Scientist: What is the target?

Colleague: A protein from the Parcubacteria group annotated as S23 ribosomal protein, possibly just one domain of it. The site lies mostly on helices and mixes hydrophobic and charged side chains. All structures and binding effects here are computed, not measured.

Scientist: The target sequence is MNPPPQLQAKNLVPVVIKLKDSYKLWQVLLAILPKTLRYSMGIKIDSLFVEVIEYTSMASFLEKSEKLPYLKVAIRKIDTIKILLMIVWENRGIDDKKYITISESLNEVGKMLGGWSGQLIKSASVKTSA

The starting minibinder is SLTPEEERREKIKELPLEDFVVHGQLRDAKDEYNAKTGPGEASDAVIEAIARLIRKLEAILAEITRQLRALVA

This is the structural model for those sequences.
Amino acid sequence: MNPPPQLQAKNLVPVVIKLKDSYKLWQVLLAILPKTLRYSMGIKIDSLFVEVIEYTSMASFLEKSEKLPYLKVAIRKIDTIKILLMIVWENRGIDDKKYITISESLNEVGKMLGGWSGQLIKSASVKTSA
Amino acid sequence: SLTPEEERREKIKELPLEDFVVHGQLRDAKDEYNAKTGPGEASDAVIEAIARLIRKLEAILAEITRQLRALVA
């Protein structure tokens, strides 16, 4: 039996909304980054953000059995963004409040992607046996 | 030794990395839990041990979050 379309939209819609909000916040930060960070760390972080959105969207289009690798890549890219933002913060590229705000936003995205991934892992574990 | 301000800055530096590590540990524990809650996959004792780890990690994250938010309050 195919999973209900409502269940899959239930995972995608909240994470896309949060990603849009997180990216909006990131764009504000990118605009004020010092030039010494903007054309190295800033460009890389921006690219990773776009890639998270792309991989999340691709997961929504794929068959259930094919979604997990794309979600895992999206999660890995979120983790990379978090590390790069730590370095930007340590180098005074963004203030404490801005850093904590975007870090918490990305933690929430990671939780949403992790929850979606976890549902797929649980479904796979009951699917086949010898 | 470090001044109080320098000690606070050193603590601030450690909290983001601790937050990152513990979030990763929690995700791994939840993935393991989900993989093992299928039919006949693992004993109740193993599943309960993973559930206890998840609760412990969630408590650690709540405290880290409280400390980070206190810095900008």

How do they meet?

Colleague: The binder's first helix runs along the site, from the target's Trp89 past Asp79 and Asn107 to Val126. Its second helix reaches Ile100 and Glu104. Below, residues numbered up to 73 are the binder's, and higher ones the target's.

Scientist: With that as the baseline, what does round one, p.Phe20Ala + p.Ala35Pro, do? Phe20 packs against the target's Asp79, Lys82 and Ile83, while Ala35 grazes Ile121 and Ser125.

Colleague: It comes out far behind in the prediction, with no reliable pose. Losing the aromatic ring could leave a gap, and proline could disrupt the helix. Either might be responsible.

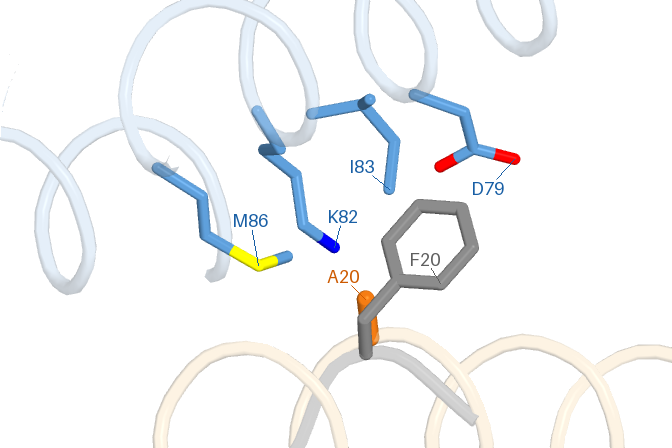
p.Phe20Ala laid onto the baseline pose near Asp79, Lys82, Ile83 and Met86, with the old side chain gray, the new one orange and target residues blue. The close-ups each come from a single predicted structure, whose polar contacts are dashed; the discussion ignores those that don't recur across predictions.

Scientist: And p.Arg9Thr + p.Arg69Ile? Arg9 sits near the target's like-charged Arg92, and Arg69 forms a salt bridge with Glu104.

Colleague: That is predicted to impair binding. Neither new residue keeps a steady contact. The lost bridge may matter, especially as the binder's Asp19 now lies near the similarly negative Glu104, but the replacements aren't separated.

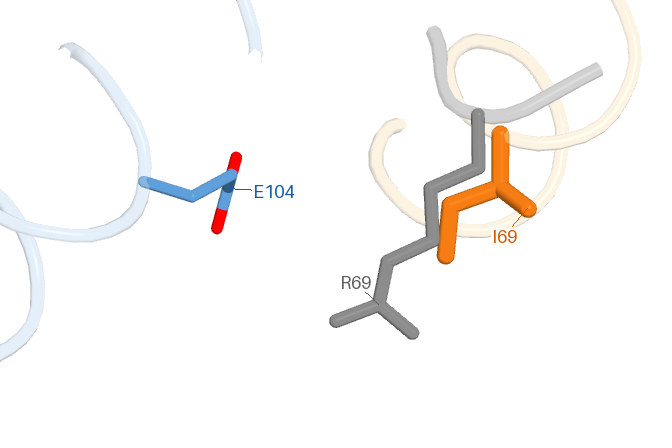
p.Arg69Ile beside the target's Glu104.

Scientist: What about p.Leu68Met, where leucine just brushes the target's Ile100?

Colleague: Predicted binding is about the same. Methionine does pack against Ile100, but trading one hydrophobic side chain for another apparently adds little. Leucine stays.

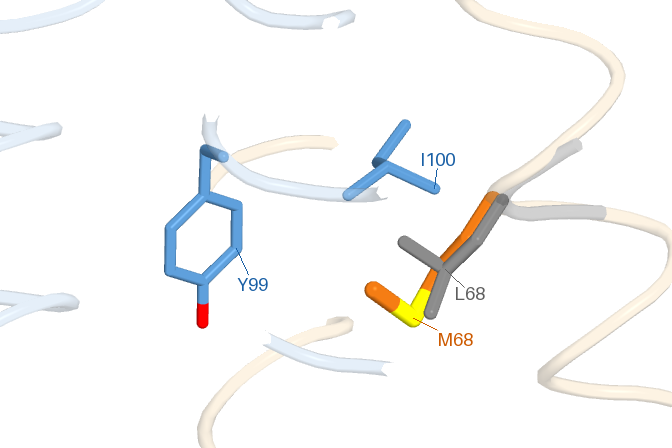
p.Leu68Met near the target's Tyr99 and Ile100.

Scientist: Next is p.Asp19Gln + p.Arg27Val. Asp19 hydrogen-bonds to the target's Asn107, while Arg27 rests on Ile75 and pairs with Asp79.

Colleague: This is expected to be a much weaker binder. Gln19 keeps the hydrogen bond, but Val27 touches Gly114 instead, and the pose shifts, pulling Pro16 off Met86 and Trp89. I suspect the lost salt bridge, which short, uncharged valine cannot make.

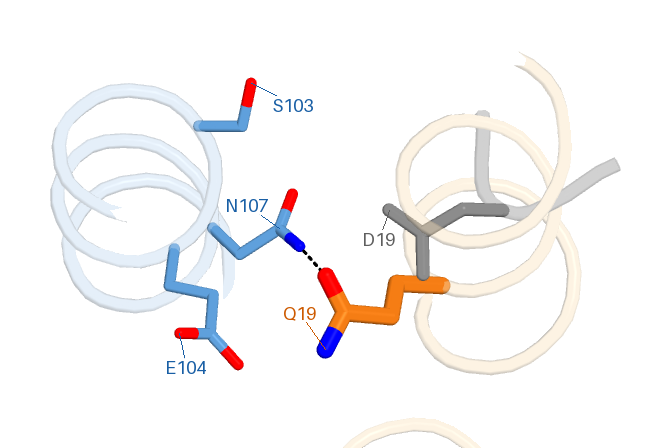
p.Asp19Gln near the target's Ser103, Glu104 and Asn107.

Scientist: Asn34 lies against the target's Gly118. How does p.Asn34Gln fare?

Colleague: It comes out behind in the prediction. Glutamine also reaches Lys122, but Pro39 loses Val126 and Val72 loses Lys97. Contacts are gained elsewhere too, so the cause is unclear.

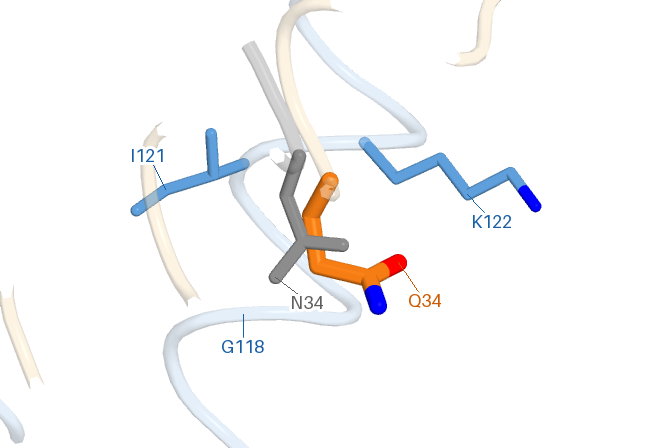
p.Asn34Gln with the target's Gly118, Ile121 and Lys122.

Scientist: And p.Gly38Met, where glycine hardly meets the target's Ser125?

Colleague: The replacement is predicted to impair binding. Methionine settles against Ser125, while Pro39 loses Val126. Perhaps the end of this helix needs glycine's small size or backbone freedom.

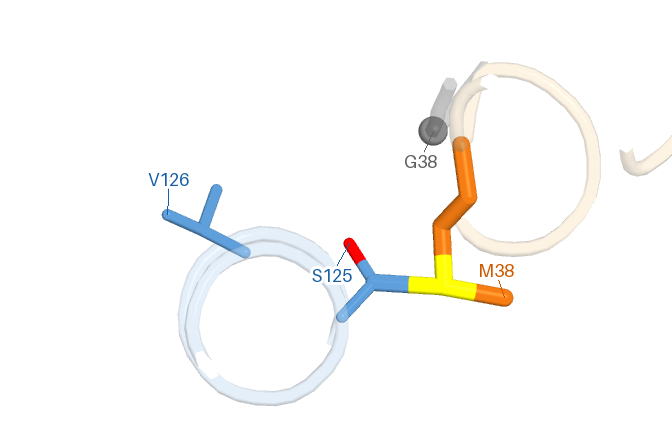
p.Gly38Met beside the target's Ser125 and Val126.

Scientist: What does p.Arg27Lys do, given arginine's contacts with the target's Ile75 and Asp79?

Colleague: It falls far behind in the prediction, and no dependable pose emerges. Positive charge alone seems insufficient. Arginine's longer reach and flat, multiply hydrogen-bonding guanidinium group may be what Asp79 needs, and valine lacks both as well.

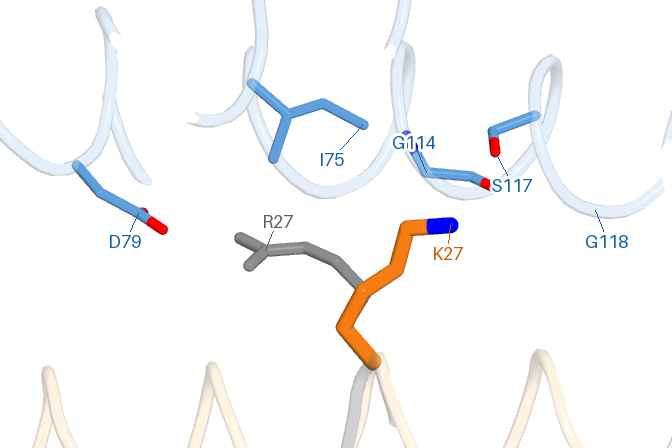
p.Arg27Lys laid onto the baseline pose among the target's Ile75, Asp79, Gly114, Ser117 and Gly118.

Scientist: Consider p.Phe20Arg + p.Asp31Ile. Phe20 covers the target's Asp79, Lys82 and Ile83, and Asp31 touches Ile121.

Colleague: We expect a much weaker binder. Ile31 still meets Ile121, but Arg20 retains only Asp79. The pose moves, and Arg27 loses its salt bridge. Like alanine, arginine may fail to replace the ring's hydrophobic packing, though neither is tested alone.

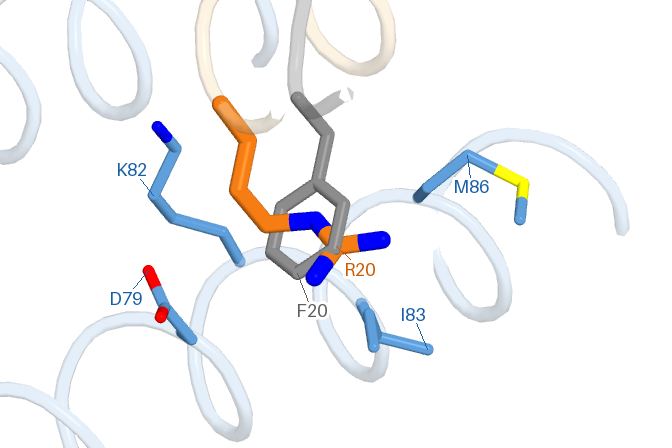
p.Phe20Arg near the target's Asp79, Lys82, Ile83 and Met86.

Scientist: Pro39 leans on the target's Val126. What happens with p.Pro39Ser?

Colleague: It comes out ahead in the prediction and becomes the baseline. Serine only skims Ser125, Val126 and Lys127, while the binder's Leu68 now packs against Ile100. Those contacts explain little, but a freer backbone may let the helices settle.

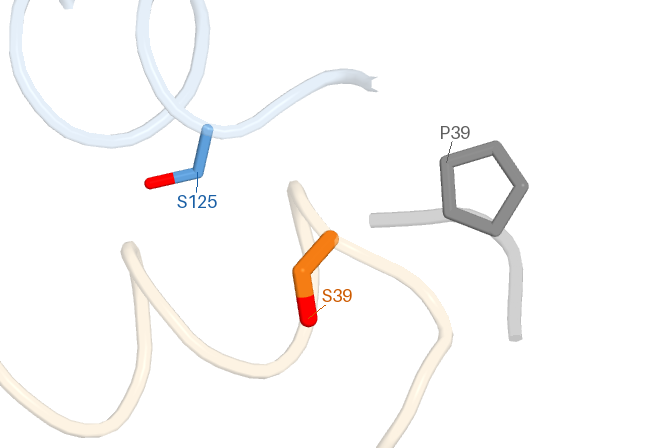
p.Pro39Ser near the target's Ser125, with the old binder laid onto the new pose.

Scientist: Now p.Pro16Ala + p.Glu18Lys. Pro16 contacts the target's Met86, Trp89 and Tyr99, whereas Glu18 has no steady partner.

Colleague: The pair is predicted to improve binding greatly, and both join the baseline. Ala16 keeps only Tyr99, and Lys18 has no steady partner either. However, Arg8 gains a salt bridge to the target's Asp96, and Arg9 a hydrogen bond to Glu90's backbone. Removing proline may regularize the helix and position these arginines, though Lys18 could contribute through charge or helix stability.

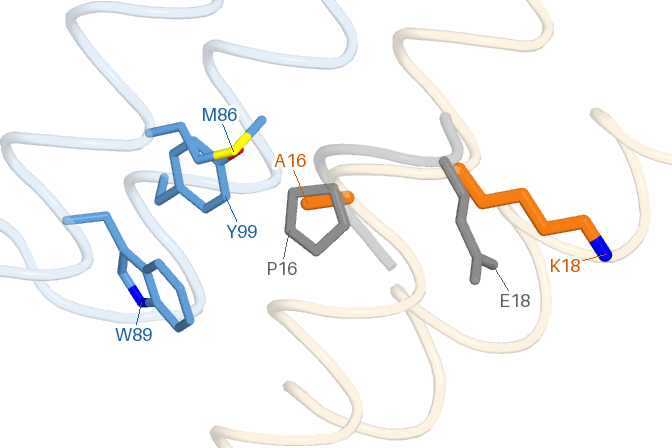
p.Pro16Ala + p.Glu18Lys, with the target's Met86, Trp89 and Tyr99.

Scientist: Leu17 now rests on the target's Met86. What of p.Leu17Ile?

Colleague: The prediction is essentially level, so leucine remains. Isoleucine makes the same contact, which apparently tolerates either shape.

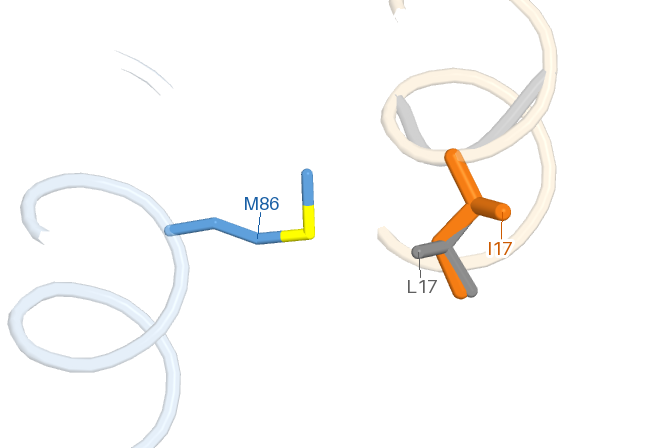
p.Leu17Ile against the target's Met86.

Scientist: And p.Asp19Gln + p.His23Leu? Both old residues hydrogen-bond to the target's Asn107, and His23 also packs against it.

Colleague: Expected binding hardly changes, and the baseline stands. Gln19 keeps a hydrogen bond and Leu23 keeps the packing, so one such bond may suffice. This also points toward p.Arg27Val as the trouble in round four, although the baseline differs.

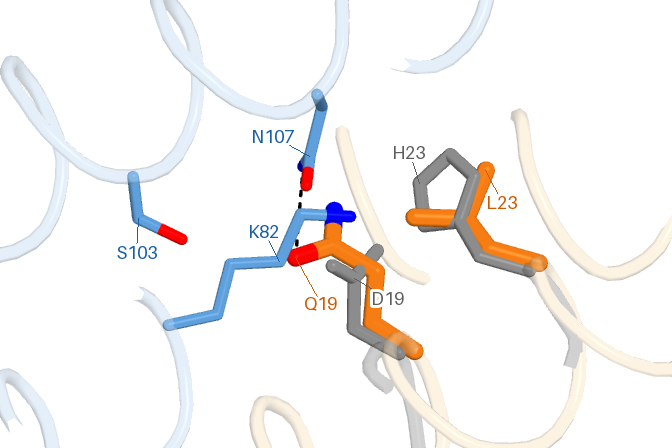
p.Asp19Gln + p.His23Leu near the target's Lys82, Ser103 and Asn107.

Scientist: Ala35 lightly touches the target's Ile121 and Ser125. How does p.Ala35Phe compare?

Colleague: It is neither ahead nor behind in the prediction, so alanine stays. The ring packs on both residues, and the backbones of Phe35 and Ser39 hydrogen-bond to Ser125. Extra contacts at this edge seem to bring little.

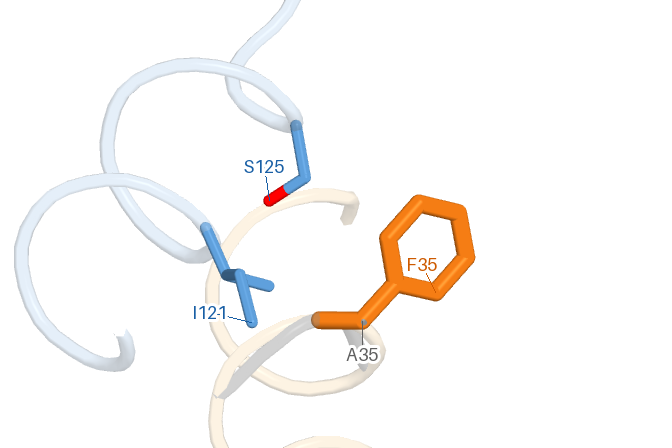
p.Ala35Phe with the target's Ile121 and Ser125.

Scientist: What about p.Asn34Lys? In this baseline, Asn34 touches the target's Gly118 and Lys122.

Colleague: Predicted binding is much the same, and asparagine is kept. Lysine preserves both contacts despite sharing Lys122's charge. Length alone therefore seems a poor explanation for glutamine's earlier setback.

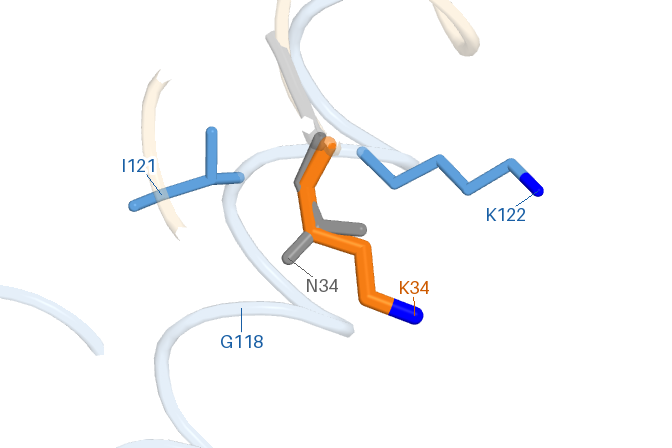
p.Asn34Lys near the target's Gly118, Ile121 and Lys122.

Scientist: Take p.Arg9Ile + p.Leu17Gly. Arg9 now hydrogen-bonds to the backbone of the target's Trp89 and Glu90, packs against Trp89 and Arg92, and pairs with Asp96. Leu17 rests on Met86.

Colleague: The two designs come out about even in the prediction, so the baseline holds. Ile9 keeps only Trp89, Gly17 scarcely reaches Met86, and Lys13 loses its bridge to Glu90. These exposed polar contacts may be worth little, or relief from Arg92's like charge may offset their loss.

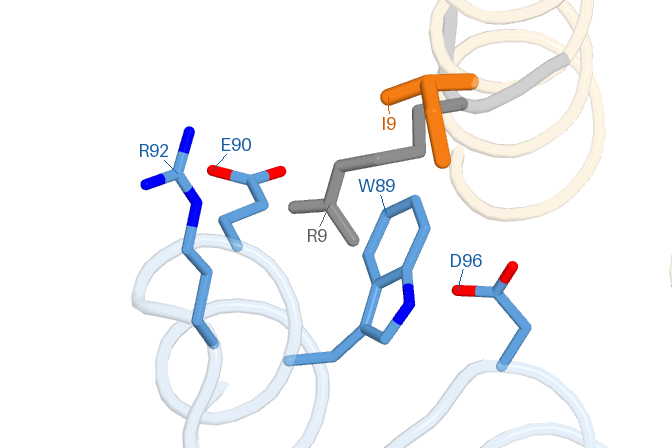
p.Arg9Ile among the target's Trp89, Glu90, Arg92 and Asp96.

Scientist: And p.Arg8Met + p.Asp19Pro? Arg8 pairs with the target's Asp96, and Asp19 hydrogen-bonds to Asn107.

Colleague: Together they are predicted to impair binding severely. Met8 only grazes Asp96, Pro19 has no steady contact, and Arg9 loses its bond to Glu90's backbone. The missing interactions or a proline-distorted helix could each account for it.

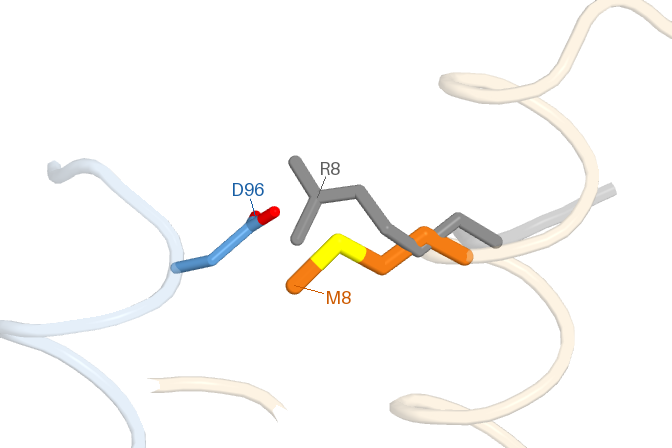
p.Arg8Met beside the target's Asp96.

Scientist: Which design is best overall?

Colleague: The one carrying p.Pro16Ala + p.Glu18Lys + p.Pro39Ser. It is expected to be a much stronger binder than the start, with a confidently modelled interface.

Its sequence is SLTPEEERREKIKELALKDFVVHGQLRDAKDEYNAKTGSGEASDAVIEAIARLIRKLEAILAEITRQLRALVA

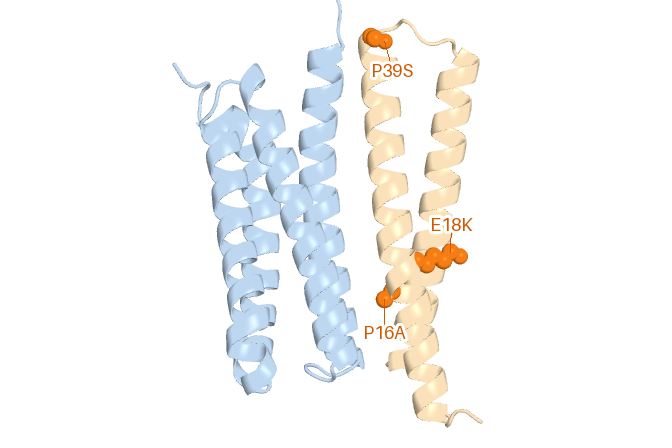
The final complex, with the target pale blue, the binder pale orange and side chains that differ from the start as orange spheres.

Scientist: So what does this target want from a binder?

Colleague: The predictions most clearly favor arginine at binder position 27, facing the target's Ile75 and Asp79. Lysine is no substitute. From paired replacements, they also suggest an aromatic ring at 20 over Lys82 and Ile83, a hydrogen-bonding side chain at 19 for Asn107, and arginines at 8 and 69 for Asp96 and Glu104.

They favor glycine at 38, serine at 39, and alanine at 16 together with lysine at 18. Positions 9, 17, 23, 35 and 68 look more tolerant, and added contacts alone bring no dependable predicted gain. Avoid glutamine at 34, methionine at 38 and, probably above all, proline within the long contacting helix.